Nanobody replacements against a Bowmanella phospholipase

The target was a phospholipase from Bowmanella, possibly a single domain of it: MRALVVSILMLVSYGLHGQEHRLYQSLVFQHNNSELPYRVLFPEHFDPHKRYPLILFLHGAGERGSDNSLQLTHGATLFAEDKVRANYPAIVIFPQAPKAQYWANVKLDRSTQPLTAVFSANPKPTEALAATIALMEEWSARPYVDKTRVYAGGLSMGGMGTLELLYHKPAMFAAALVICGAGDAALTSQYRKGMPVWLFHGEQDQVVSPAYTQTMYEAIRRSGGQAKVTWYPEVGHNSWNPAFAEPDLLAWLFSHTLPAKGAVQEQ

The starting nanobody, numbered sequentially along its chain: QVQLVESGGGLVQPRGSLRLSCAASGFTVSEAYMSWYRQAPGKEREMVSTIFPASDRKNYSDSVKGRFTISRDNAKNTVYLHMNSLKPEDTAVYYCNAHYRRLFPWGQGTQVTVSS

This is the structural model for those sequences.
Amino acid sequence: MRALVVSILMLVSYGLHGQEHRLYQSLVFQHNNSELPYRVLFPEHFDPHKRYPLILFLHGAGERGSDNSLQLTHGATLFAEDKVRANYPAIVIFPQAPKAQYWANVKLDRSTQPLTAVFSANPKPTEALAATIALMEEWSARPYVDKTRVYAGGLSMGGMGTLELLYHKPAMFAAALVICGAGDAALTSQYRKGMPVWLFHGEQDQVVSPAYTQTMYEAIRRSGGQAKVTWYPEVGHNSWNPAFAEPDLLAWLFSHTLPAKGAVQEQ
Amino acid sequence: QVQLVESGGGLVQPRGSLRLSCAASGFTVSEAYMSWYRQAPGKEREMVSTIFPASDRKNYSDSVKGRFTISRDNAKNTVYLHMNSLKPEDTAVYYCNAHYRRLFPWGQGTQVTVSS
């Protein structure tokens, strides 16, 4: 009686975040000789005869690990809110990168503050990003996924990973959200023409310089993409908080679609 | 070869003024995101002021807002930091930084010392 009551009270006392995180199913994806833990949210009234948008969201460096839980720390609650699930039904995937890996193939020099990023020409995906690409290929092939509405997003390390994904999979994503990230401006010539990208950055960010977002904003536009940028003048390296609060975030994201054959023609 | 060279640092009395200069070579300052940073002894390097390419949009840290002004002279390919109402806590090495496409150079820094 007392142990059962404590268990029930602990579930109730976890608050909205714990309750909303519980809606995400825990799964593990096998790719080559590695495992990729991930969490998946289904639409509230999931109907396998409908076709739903698919959203990939990439966490920051602090959420790396193997517990298949920490990656939900930032952003997962947004998609699980009752009004969001009612107005924007979607399948949402949060993979977790191992502690020793990064999403983007980038060398980081943290001896400067903010950090200095060194990008490779023609990068190969990291093991974690390669597994994530394979995971998204598998999920996008399901009959209840709308291949014209596959989206990517990420924050910090995950923002860097998102920008590199647009190079590796130029035909897969209809739009992207990039929060306090960094990328190689030279890769944008390989992005899909007209690629919509909404970038966000805190101007006081002492971890990842806002200059990286300015550079990518300009490079995407110069290469024929549809870049949008939002600056937060008083925000540091937590711009995902105001970004997730943007009133038009999901309306903007879901307004973008691929041509019917674009999602199956991969390069 | 890209390069940033800071100058104009020195010793100044409290409530005094200084103008720092950051001369750029190898790229055009009007096309770059240009920044001033500073590092006081025992502290991390912090952003002081930034100026965006093309739009002249400017930002300042709370500690210098209203006292410092960033500006750009495209003809001289130079960025300035006009420092007024200087305080002892403004004592630091001041660094110029640029973000231009794939180039992220730093200057060597210039010392500003505000006497107590």
């Amino acid at each position: 009686m007392r142990a059962l009551v404590v268990s029930i009270l602990m579930l109730v006392s976890y608050g909205l975040h714990g309750q909303e995180h519980r809606l995400y199913q825990s799964l593990v994806f096998q790719h080559n000789n590695s495992e990729l833990p991930y969490r998946v949210l289904f639409p509230e009234h999931f109907d396998p005869h409908k076709r739903y948008p698919l959203i990939l969201f990439l966490h920051g460096a602090g959420e790396r690990g193997s517990d298949n839980s920490l990656q939900l720390t930032h952003g997962a609650t947004l998609f699980a809110e009752d009004k969001v699930r009612a107005n924007y039904p979607a399948i949402v995937i949060f993979p977790q990168a191992p502690k020793a890996q990064y999403w983007a193939n980038v060398k980081l020099d943290r001896s400067t503050q903010p950090l200095t990023a060194v990008f490779s020409a023609n990068p190969k995906p990291t093991e974690a990003l390669a597994a994530t690409i394979a995971l998204m290929e598998e999920w996008s092939a399901r009959p209840y996924v709308d291949k014209t509405r596959v989206y990517a997003g990420g924050l910090s390390m995950g923002g860097m990973g998102t920008l590199e994904l647009l190079y590796h999979k130029p035909a897969m994503f209809a739009a992207a959200l990039v929060i306090c990230g960094a990328g190689d401006a030279a890769l944008t010539s390989q992005y899909r023409k007209g690629m919509p990208v909404w970038l966000f950055h805190g101007e006081q960010d002492q971890v990842v310089s806002p200059a990286y977002t300015q550079t990518m904003y300009e490079a995407i536009r110069r290469s024929g993409g549809q870049a949008k940028v939002t600056w937060y003048p008083e925000v540091g390296h937590n711009s995902w908080n105001p970004a997730f609060a943007e009133p038009d975030l999901l309306a903007w994201l879901f307004s973008h679609t691929l041509p019917a054959k674009g999602a199956v023609q991969e390069q | 070869q890209v390069q940033l060279v800071e100058s104009g640092g020195g010793l100044v009395q409290p409530r005094g003024s200084l103008r720092l200069s950051c001369a750029a070579s190898g790229f055009t300052v009007s096309e770059a995101y240009m920044s001033w940073y500073r590092q006081a002894p025992g502290k991390e390097r912090e952003m002081v002021s930034t100026i965006f390419p093309a739009s002249d949009r400017k930002n300042y840290s709370d500690s210098v807002k209203g006292r410092f002004t960033i500006s750009r002279d495209n003809a001289k390919n130079t960025v300035y930091l006009h420092m007024n109402s200087l305080k002892p806590e403004d004592t630091a090495v001041y660094y110029c930084n640029a973000h231009y496409r794939r180039l992220f150079p730093w200057g060597q820094g210039t010392q500003v010392t505000v006497s107590s």

All structures and binding effects here are model predictions, and experiments might show otherwise.

1. R57G removed a CDR2 side chain that formed a salt bridge with the target's Glu203 and lay against its Trp231. The mutant was predicted to underperform the starting design. It could not be placed reliably on the target, probably because glycine supplies neither the charge nor the packing surface.

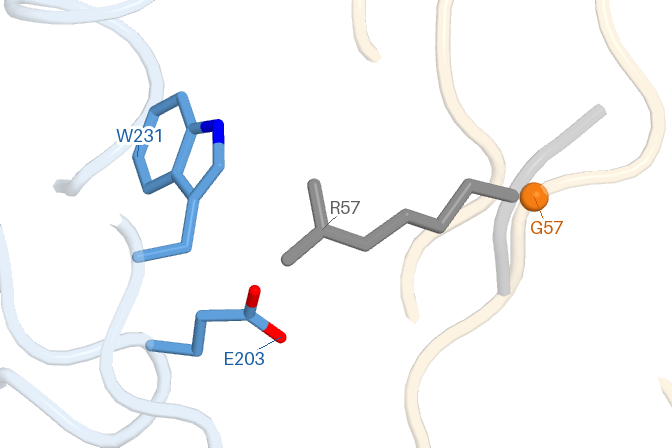
R57G near Glu203 and Trp231, with the mutant laid onto the earlier pose, the old side chain gray, the new residue orange and target residues blue. Dashes in these pictures mark polar contacts in a single prediction; a bond that most other predictions lack is treated as absent in the text.

2. Y33F and R102Y came together. In CDR1, Tyr33 rested on the target's Ala211 and Gln214, while in CDR3, Arg102 paired with its Asp184 and touched Ala186. The computed effect on binding was unfavorable. The binding position became uncertain, and neither replacement could be blamed individually.

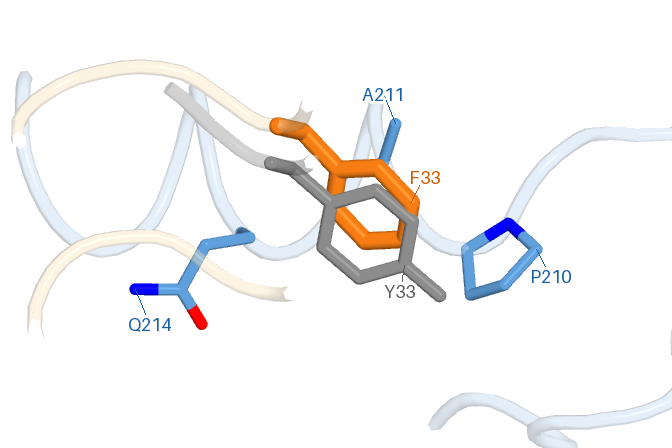
Y33F with the target's Pro210, Ala211 and Gln214.

3. R101K shortened a CDR3 residue that only grazed the target's Thr215. Predicted binding was weaker than in the starting design. No dependable pose emerged, and so slight an original contact did not explain the loss.

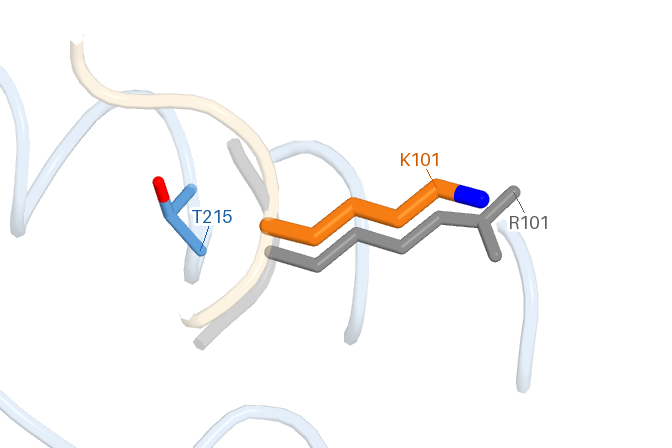
R101K beside the target's Thr215.

4. A54R put a long, basic side chain at a CDR2 position with no consistent target contact. The nanobody was now predicted to bind more readily, and this became the best design so far. Arg54 formed a salt bridge with the target's Glu218, apparently reaching a helical carboxylate that alanine had left unused.

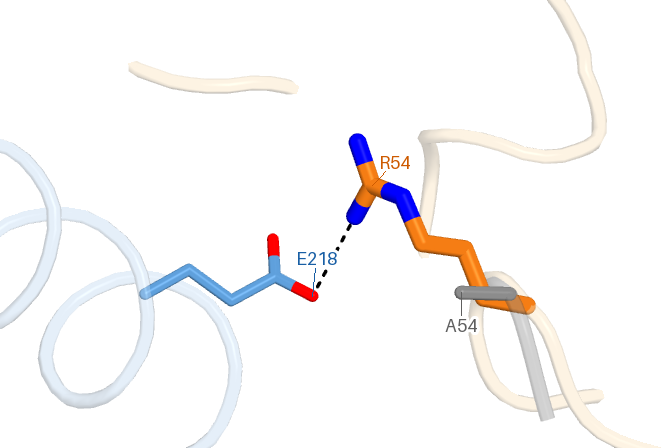
A54R with the target's Glu218.

5. R101K was tried again, now alongside Arg54, where Arg101 sat near the like charge of the target's Arg222. The mutant was predicted to bind less well than the best design so far. Its placement was again uncertain. Lysine kept the positive charge, so it presumably offered no relief from repulsion while giving up arginine's reach and flat guanidinium group.

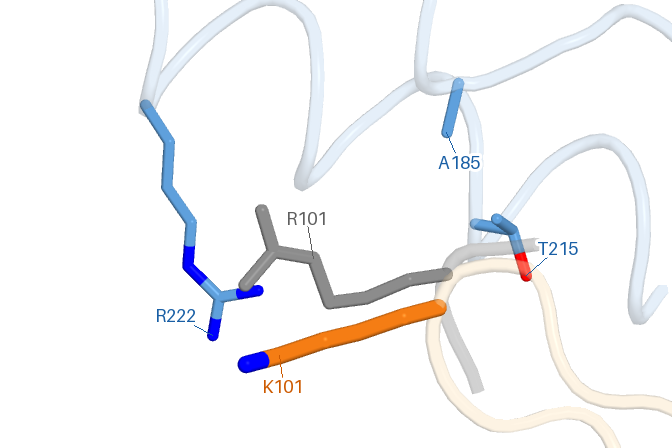
R101K with the target's Ala185, Thr215 and Arg222.

6. F52Y added a hydroxyl to the CDR2 ring that lay against the target's Glu203 and Trp231. The predicted effect was strongly unfavorable, and no convincing pose remained. The site may have been too snug for the hydroxyl, or may have buried it without a hydrogen-bonding partner.

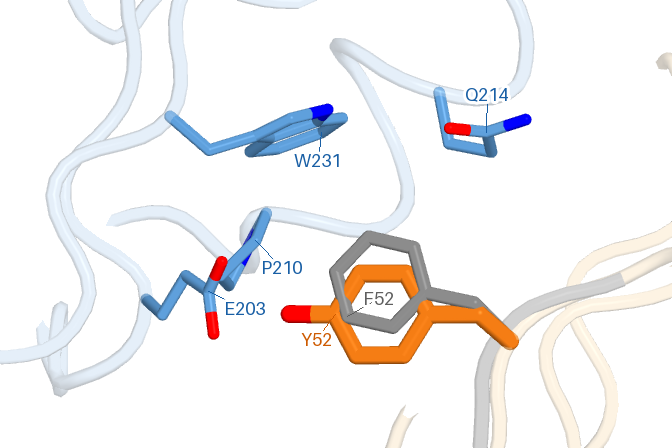
F52Y laid onto the earlier pose, with the target's Glu203, Pro210, Gln214 and Trp231.

7. H99M replaced the CDR3 imidazole nestled against the target's Ala211 and Tyr212. Modelled binding was much weaker than in the best design so far. The mutant had no well-defined position, suggesting that a flexible thioether was a poor substitute for a compact, flat ring against this helix.

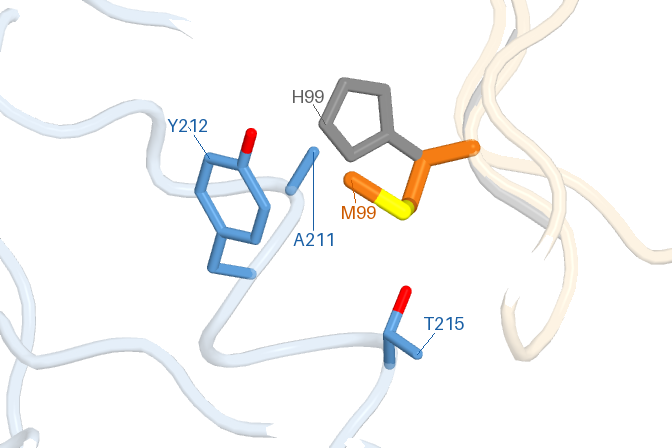
H99M with the target's Ala211, Tyr212 and Thr215.

8. Y33V was combined with R102Y. Tyr33 had covered the target's Pro210, Ala211 and Gln214, and Arg102 still engaged Asp184 and Ala186. The nanobody was predicted to bind far less readily, and it could not be placed with confidence. Valine may have been too short to cover the helix, but Tyr102, shared with the second mutant, was also a suspect.

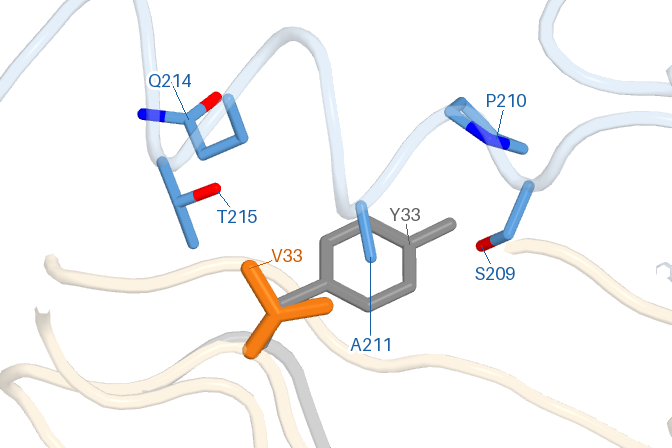
Y33V with the target's Ser209, Pro210, Ala211, Gln214 and Thr215.

9. R101L removed the positive charge that sat close to the target's Arg222. This mutant was predicted to fall short of the best design so far. Leu101 only brushed the target's Ala185, Thr215 and Arg222. Since neither keeping the charge with lysine nor removing it with leucine helped, arginine's length and shape probably mattered more than the repulsion.

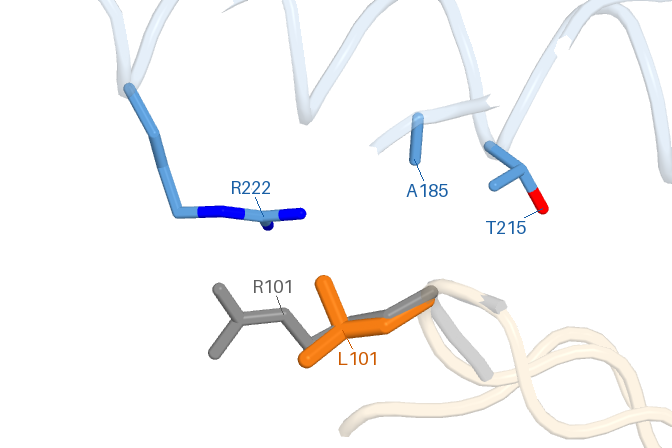
R101L with the target's Ala185, Thr215 and Arg222.

10. R102S put a small polar residue in place of the arginine that bridged to the target's Asp184 and touched Ala186. The computed effect was favorable, and the replacement was carried forward with Arg54. Ser102 lost the salt bridge but stayed against Ala186. Elsewhere, the binder's framework Arg45 gained a backbone-to-backbone hydrogen bond with the target's Ser111, and its Arg101 settled against Arg222, while its Asn59 stopped packing against Glu203. A smaller residue may have let the nanobody seat itself better, which would also fit the poor showing of both mutants carrying bulky Tyr102.

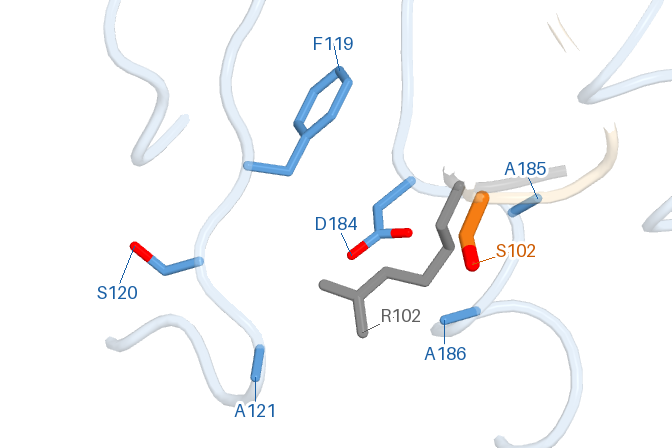
R102S with the target's Phe119, Ser120, Ala121, Asp184, Ala185 and Ala186.

11. R54N and R101G removed two arginines, the first paired with the target's Glu218 and the second lying against its Arg222. Predicted binding was much weaker than in the best design so far, with no reliable pose. Asparagine could not form the salt bridge, and glycine offered no side chain for packing and may have loosened CDR3. Earlier mutants suggested that both positions mattered, but their shares of this loss could not be separated.

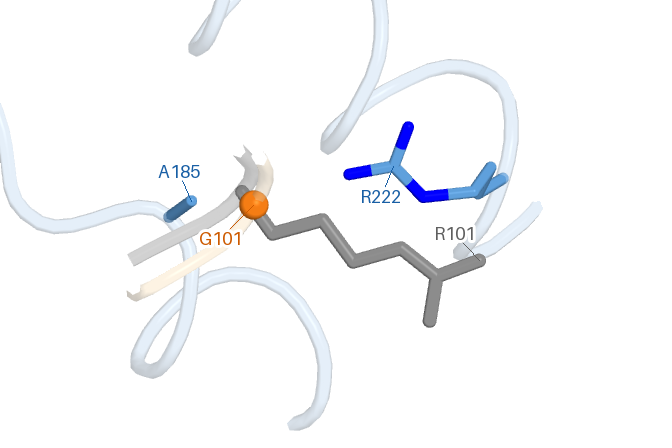
R101G laid onto the earlier pose, with the target's Ala185 and Arg222.

12. Y33F returned, this time with F104Q. Tyr33 lay over the target's Pro210, Ala211 and Gln214, and Phe104 in CDR3 leaned on its Phe119 and Tyr212. The nanobody was predicted to bind far more readily, and both replacements joined the best design so far. Phe33 kept the same partners without the hydroxyl. Gln104 gave up Phe119 but stayed against Tyr212, and it hydrogen-bonded to both that tyrosine and the backbone of the target's Ala117. An amide plausibly suited this partly polar spot by satisfying groups that a phenyl ring could not, although neither replacement was tested alone.

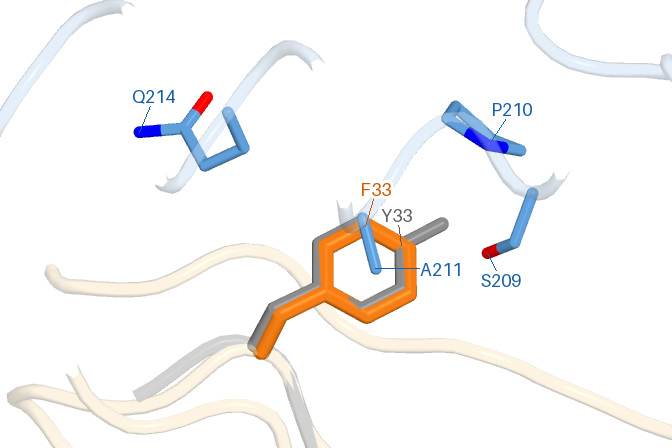
Y33F with the target's Ser209, Pro210, Ala211 and Gln214.

13. E31S removed an acidic CDR1 side chain that made only glancing contact with the target's Glu218. The mutant was predicted to bind about as well as the best design so far, and Glu31 was kept. Ser31 was just as marginal a contact, and the binder's Phe52 lost its packing against Gln214. Position 31 was probably too peripheral for its charge to matter much.

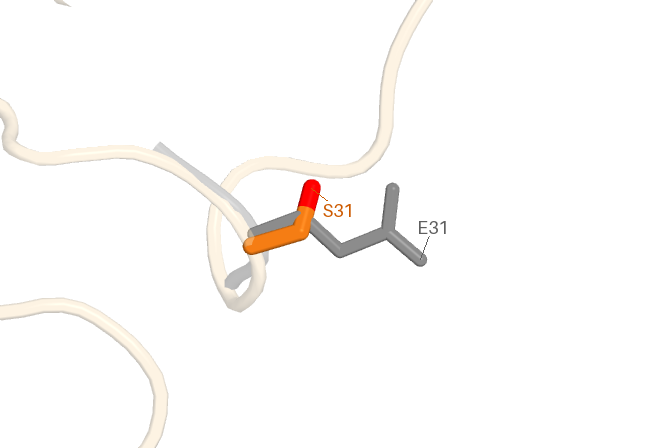
E31S, with no target residue close enough to be drawn.

14. F52E put a carboxylate in place of the ring that rested on the target's Glu203, Gln214 and Trp231. The computed effect was strongly unfavorable, and the pose became uncertain. Glutamate probably lost the aromatic packing while bringing a like charge up to Glu203. Together with F52Y, this pointed to a site that preferred a plain nonpolar ring.

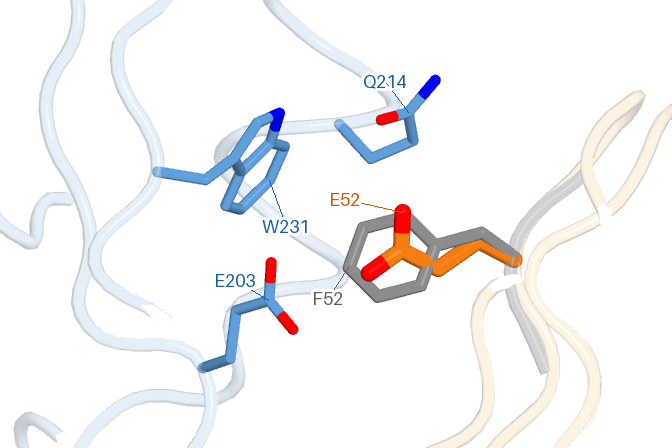
F52E laid onto the earlier pose, with the target's Glu203, Gln214 and Trp231.

The best design overall was the twelfth mutant, carrying Y33F, A54R, R102S and F104Q. It had a confidently modelled interface and was predicted to bind far better than the starting nanobody: QVQLVESGGGLVQPRGSLRLSCAASGFTVSEAFMSWYRQAPGKEREMVSTIFPRSDRKNYSDSVKGRFTISRDNAKNTVYLHMNSLKPEDTAVYYCNAHYRSLQPWGQGTQVTVSS

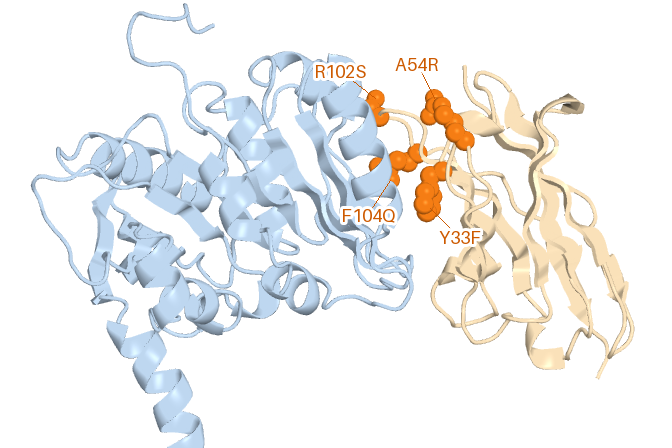
The whole final complex, with the target pale blue, the binder pale orange and side chains that differ from the start as orange spheres.

Overall, the predictions favored rings against the target's helix from Pro210 to Gln214 and the nearby Trp231, supplied by the binder's Phe33, Phe52 and His99. Around these they favored arginines at binder positions 54 and 57 to pair with the target's Glu218 and Glu203, and another at 101 despite the neighboring Arg222. Position 102 did best with a small serine, and the best design had a hydrogen-bonding amide at 104 facing the target's Ala117 and Tyr212. The nanobody's framework also gripped the target's Ser111 to Pro114 loop through Tyr37, Arg45, Met47 and Trp106, though these were never varied.

The predictions argued against a hydroxyl or negative charge at binder position 52, methionine at 99, and shortening the arginines at 57 or 101. Valine at 33, asparagine at 54 and tyrosine at 102 looked doubtful, but appeared only in double replacements. Charge pairing alone was an unreliable guide, since predicted binding improved both on gaining the salt bridge to Glu218 and on giving up the one to Asp184.